# Designing a minibinder for a Verrucomicrobiota histidine kinase

The target is a histidine kinase from Verrucomicrobiota, possibly a single domain of it.

Target sequence: MNRHDTGTSLGLHRPAVEKSPREGIIPDLMTHRVLLVDDETDITELLAYNFRDAGYDVLTAADGMAAVSTAQRWLPEAIVLDLNLPGLDGFAVCEMLRVLPSTRDIPILMLTAFATDQSRRVGLQLGASAYLTKPFSPRDVVVRVTELVSHGKGDADVPA

Starting binder sequence: MSEEEKELIKAFKKILDSIFNQVNYELERLEEKAKKTDDEDFIRRYESSKKKAKKYAKKYKELMEAEDAEELKEKMQKLLKPIVELYLENE

All structures and binding effects described here come from computation, not from experiment.

## The outer parts of the interface

The first design makes the substitution E4K, near the start of the binder's helix 1, where E4 lies against the target's R121 and forms a salt bridge with it. This is predicted to weaken binding. The complex has no reliable modelled arrangement, so there are no new contacts to inspect, but lysine probably turns an attraction to R121 into repulsion between like charges.

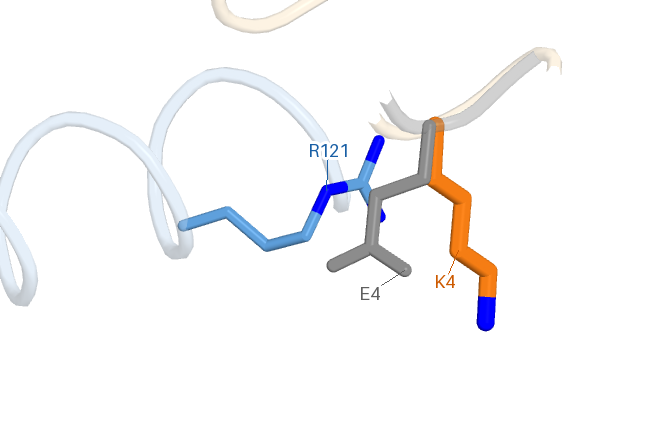
E4K beside the target's R121, with the old side chain in gray, the new one in orange and the target's residues in blue. Here and below, any dashes link polar atoms that lie close in one sampled model; the text goes by what most predictions agree on, which may be fewer bonds.

Next comes A11E/L80M. In the parent sequence, A11 on helix 1 touches the target's V122, and L80 on helix 3 rests on the target's E95 and V99. The pair underperforms in silico. E11 still touches V122, while M80 keeps E95 and trades V99 for the target's M96. A charge against a nonpolar valine could be costly, as could losing the V99 contact, but this design cannot separate the two.

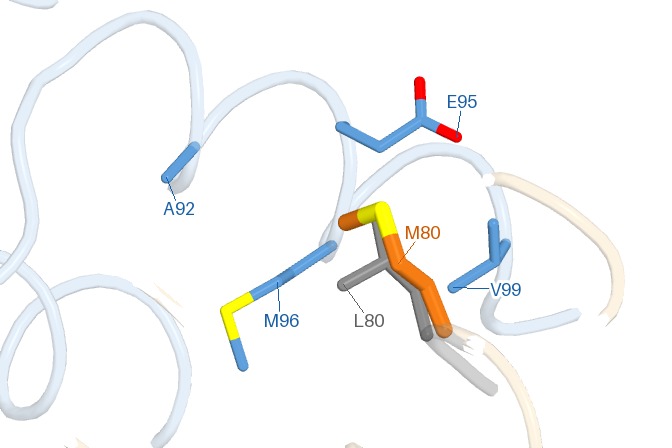
L80M with the target's A92, E95, M96 and V99.

S18L/E91L replaces two polar binder residues. S18 on helix 1 hydrogen-bonds to the target's backbone at G87 and D89. E91, at the binder's tail, hydrogen-bonds to the target's S69 and forms a salt bridge with its R73. The predicted effect is negative, and the binder's placement becomes uncertain. Leucine side chains can make none of those bonds, which is a plausible cause, though either site could be responsible.

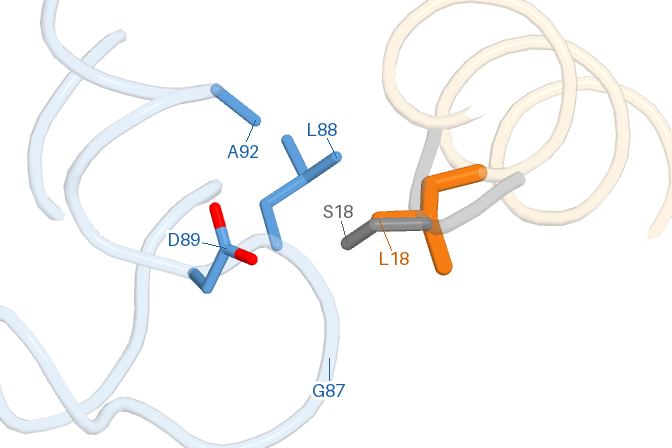
S18L next to the target's G87, L88, D89 and A92.

## The faces of helices 1 and 3

V84E alters a helix 3 valine that sits against the target's M96 and L100. It is predicted to weaken binding severely, and no dependable model of the complex emerges. The likely problem is that a carboxylate pressed into this greasy patch must shed water without gaining a polar partner.

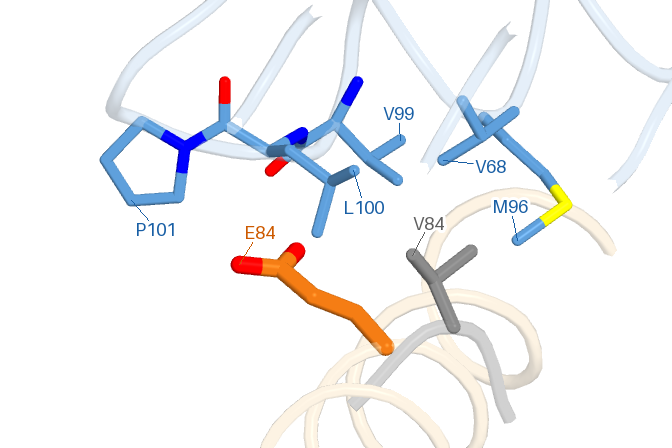
V84E among the target's V68, M96, V99, L100 and P101.

On helix 1, Q22G removes a side chain that lies across the target's M65 and L88. This substitution is expected to hurt. G22 makes no consistent contact with the target. Elsewhere, binder L8 loses the target's Q125, and binder E91 settles against the target's S69 while losing its salt bridge to R73. Lost packing probably contributes, as may glycine's tendency to loosen a helix.

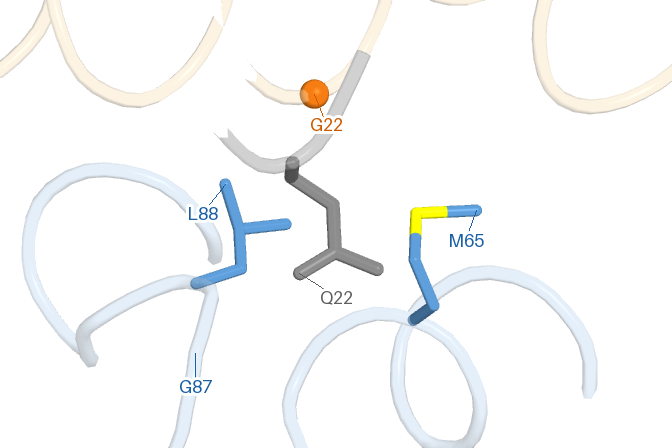
Q22G near the target's M65, G87 and L88.

With Q77H, the position in question is a helix 3 glutamine that touches and hydrogen-bonds to the target's E95. The substitution is predicted to be harmless, with no clear gain either. H77 keeps the hydrogen bond and shifts its packing to the target's V99, so histidine seems to do an equivalent job. The parent sequence keeps Q77.

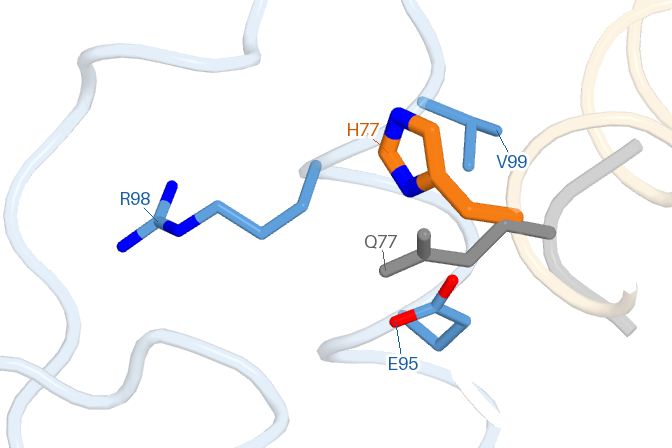
Q77H alongside the target's E95, R98 and V99.

I15R targets the middle of helix 1, where I15 nestles against the target's F91, A92 and L126. The design underperforms in silico and yields no trustworthy binding geometry. A long, charged side chain is probably a poor fit for this largely nonpolar spot.

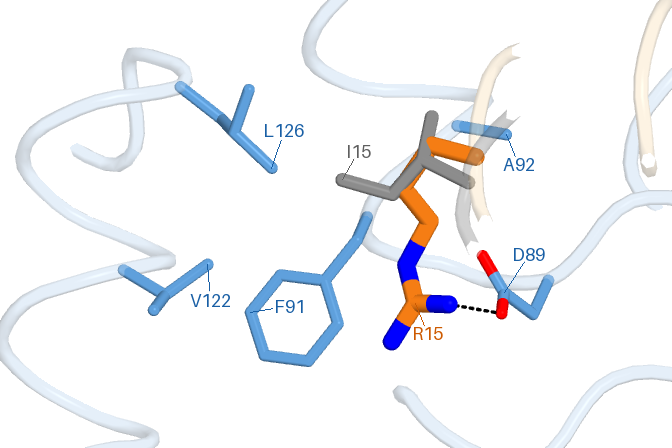
I15R with the target's D89, F91, A92, V122 and L126.

L80F returns to the binder leucine that rests on the target's E95 and V99, this time changing it alone. It is predicted to be very harmful, and the modelled complex is unreliable. Phenylalanine is still hydrophobic, so shape is the likelier issue: a rigid ring may not fit where leucine does. The earlier design containing M80 is compatible with a preference for leucine, though it carried a second substitution.

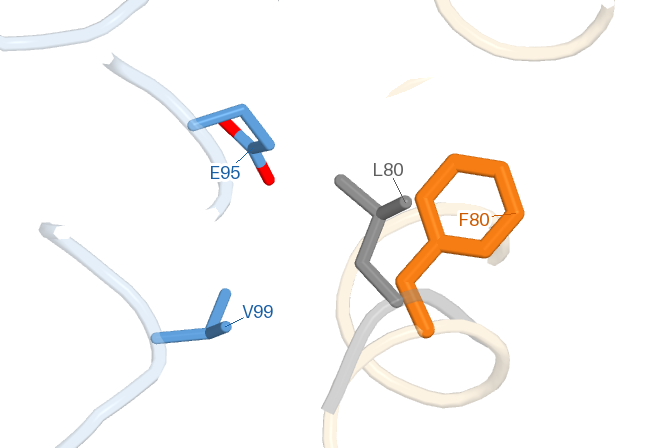
L80F against the target's E95 and V99.

## The target surface from G87 to L126

F12R changes a helix 1 phenylalanine whose only partner is the target's L126. It is predicted to strengthen binding greatly. R12 still lies against L126, and it adds a salt bridge to the target's E95 and a hydrogen bond to the backbone of its Q125. Arginine probably suits the site because its aliphatic stem supplies packing while its charged tip reaches polar partners that phenylalanine cannot use.

The surrounding contacts shift too. Binder E4 gains a hydrogen bond to Q125 and binder I15 reaches E95. Meanwhile, binder K73 and Q77 lose their hydrogen bonds to Q125 and E95, respectively, and binder A11 leaves the target's V122. The F12R design becomes the parent sequence.

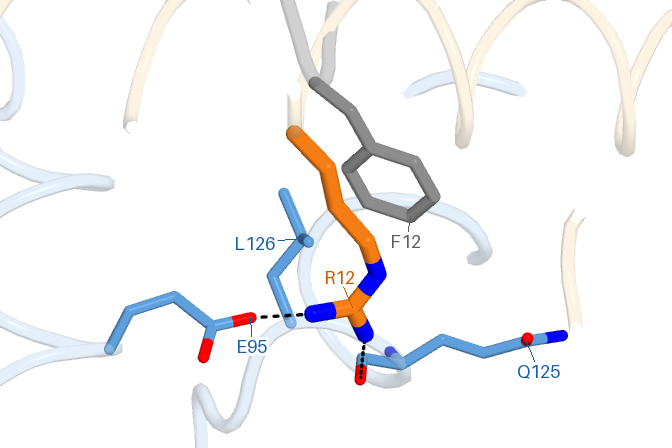
F12R with the target's E95, Q125 and L126.

S18N/K81L pairs a substitution on helix 1 with one on helix 3. In the current parent sequence, S18 only grazes the target's G87, L88, D89 and A92, and K81 has just a faint contact with the target's V99 and P101. Together, the substitutions are predicted to be helpful. N18 hydrogen-bonds to the backbone of G87 and D89, while L81 packs against the target's L100, as binder L88 now does too. Some contacts drop out: binder E4 with target Q125, binder I15 with target E95, and binder Q22 with target M65.

Asparagine may reach the loop backbone more readily than serine, and leucine is a natural partner for a nonpolar patch. Neither can be credited alone, and both are carried forward.

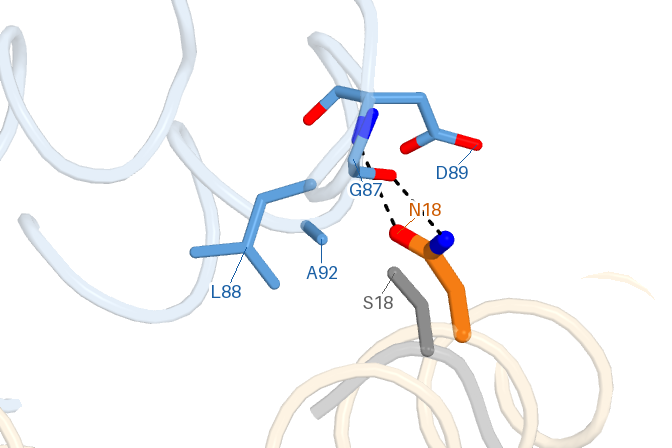
S18N beside the target's G87, L88, D89 and A92.

M76K puts a lysine on helix 3 in place of a methionine that leans on the target's E95. The predicted effect is strongly negative. K76 nevertheless keeps the contact and forms a salt bridge with E95. Binder R12 hydrogen-bonds to the target's Q125 backbone, and binder I15 regains E95 while binder L80 loses it.

These contacts do not explain so large a drop. One possibility is that lysine is costly to bury and crowds the positive charge of R12, which already pairs with E95.

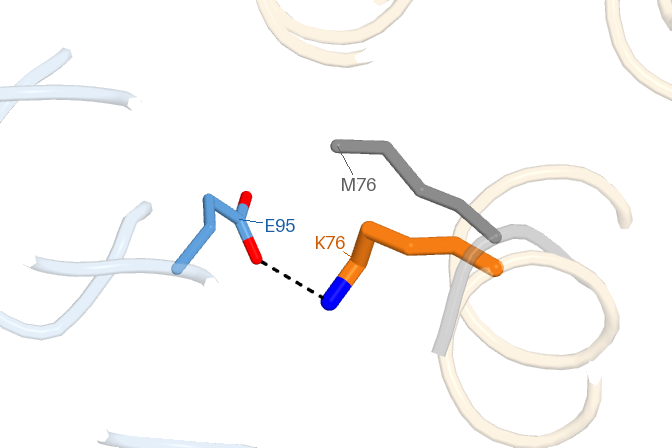
M76K next to the target's E95.

R12V revisits the binder arginine, which in this parent sequence bridges to the target's E95 and lies along its L126. This is expected to hurt a great deal. V12 has no salt bridge and scarcely reaches L126. Binder I15 picks up E95 and binder K73 bonds to the target's Q125 backbone, while binder E7 loses the target's Q118. Both phenylalanine and valine fare much worse than arginine in their comparisons, which suggests that the position rewards reach combined with a positive charge.

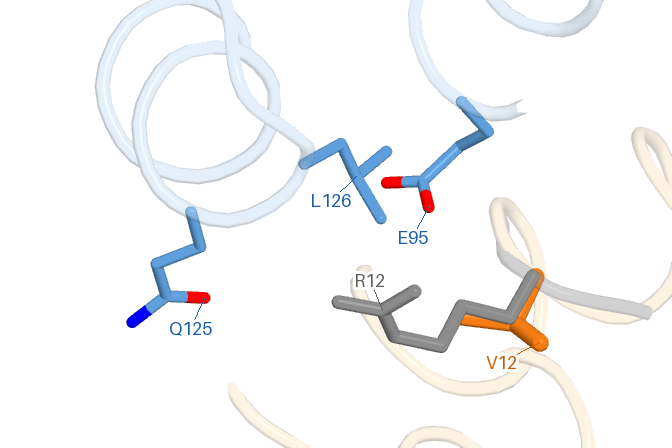
R12V with the target's E95, Q125 and L126.

## The end of helix 3 and the length of helix 1

Near the end of helix 3, Y87L replaces a tyrosine that contacts the target's M65 and M96. The design outperforms the parent sequence in silico. L87 keeps only M65, but helix 1 gains packing: I15 on the target's E95, N18 on its A92 and Q22 on its M65. The smaller side chain may let the binder settle more closely against the target. Y87L joins the parent sequence.

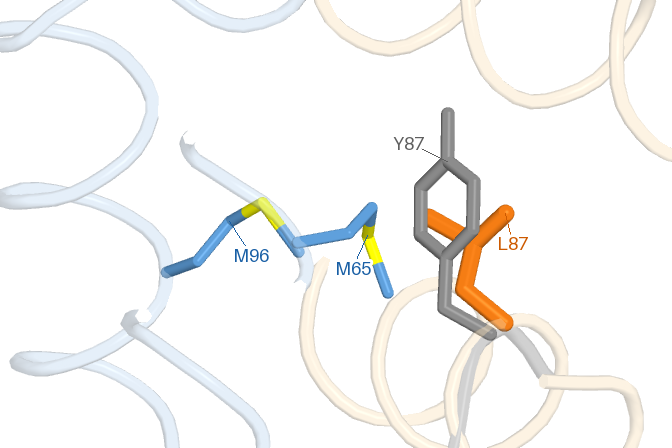
Y87L near the target's M65 and M96.

I15N/I19W changes two isoleucines a turn apart on helix 1. I15 touches the target's F91, A92, E95 and L126, and I19 touches its A92 and M96. The combination is predicted to weaken binding. N15 hydrogen-bonds to E95 and to the backbone of F91 and A92, but loses L126. W19 bonds to the A92 backbone and spreads over A92, E95 and M96.

Binder K14 also gains a salt bridge to the target's D89, and binder L80 reaches M96. However, binder N18 loses its bond to the target's G87, binder M76 leaves E95, and binder Q77 leaves the target's V99. The new bonds may not repay the burial of a polar amide, or the bulky tryptophan may displace its neighbors.

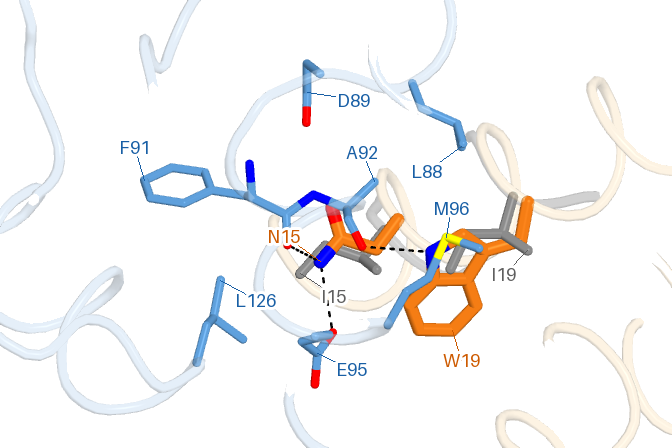
I15N and I19W among the target's L88, D89, F91, A92, E95, M96 and L126.

E4Y/I15V also stays on helix 1. Here E4 has a salt bridge to the target's R121 and a hydrogen bond to its Q125, while I15 contacts the target's F91, A92, E95 and L126. The predicted effect is neutral. Y4 exchanges the polar bonds for packing on the target's R121 and V122, and V15 keeps all of isoleucine's partners except L126. Binder L8 also loses L126, and binder L80 loses E95.

Both substitutions may be tolerated, or one may offset the other. The result suggests that E4K suffered from its positive charge more than from the missing salt bridge. The parent sequence stays as it is.

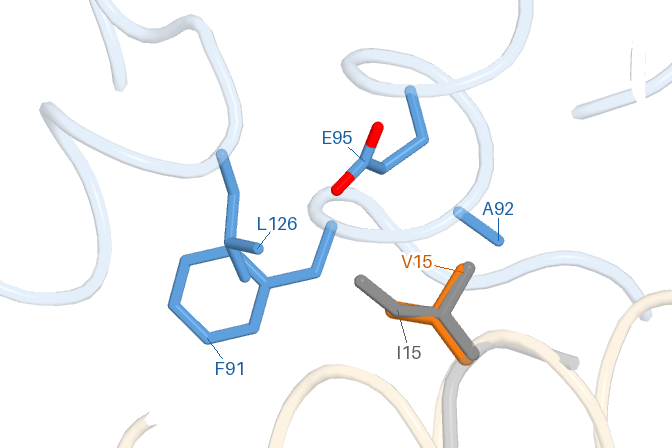
I15V with the target's F91, A92, E95 and L126.

## What this target wants from a binder

The best design overall carries F12R/S18N/K81L/Y87L. It is predicted to bind far better than the starting binder, and its modelled interface is well defined.

Final binder sequence: MSEEEKELIKARKKILDNIFNQVNYELERLEEKAKKTDDEDFIRRYESSKKKAKKYAKKYKELMEAEDAEELKEKMQKLLLPIVELLLENE

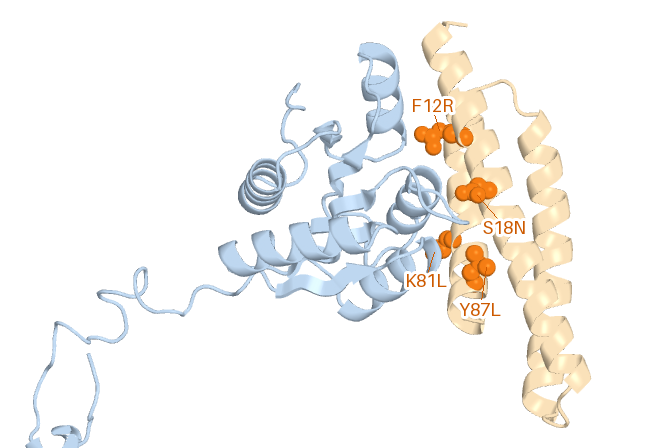
The whole final complex, with the target in pale blue, the binder in pale orange and the side chains that differ from the start as orange spheres.

The predictions favor an interface built on moderately sized nonpolar side chains. On helix 1, binder I15 and I19 cover the target's F91, A92, M96 and L126, and valine may also serve at position 15. On helix 3, binder M76, L80, L81 and V84 cover the target's E95, M96, V99 and L100, and leucine is preferred to tyrosine at binder position 87, facing the target's M65.

Among polar residues, the clearest predicted preference is arginine at binder position 12, which reaches the target's E95, Q125 and L126 at once. Binder N18 bonds to the target's G87–D89 loop, Q22 supplies packing nearby, and E4 and E91 pair with the target's R121 and R73, respectively. The individual value of N18, L81 and E91 remains untested, and position 77 accepts glutamine or histidine.

The predictions argue against arginine at binder position 15, glutamate at 84, lysine at 4 or 76, phenylalanine at 80, glycine at 22 and valine at 12. They also warn against judging a design by its new hydrogen bonds and salt bridges alone, since these can appear even as predicted binding gets weaker.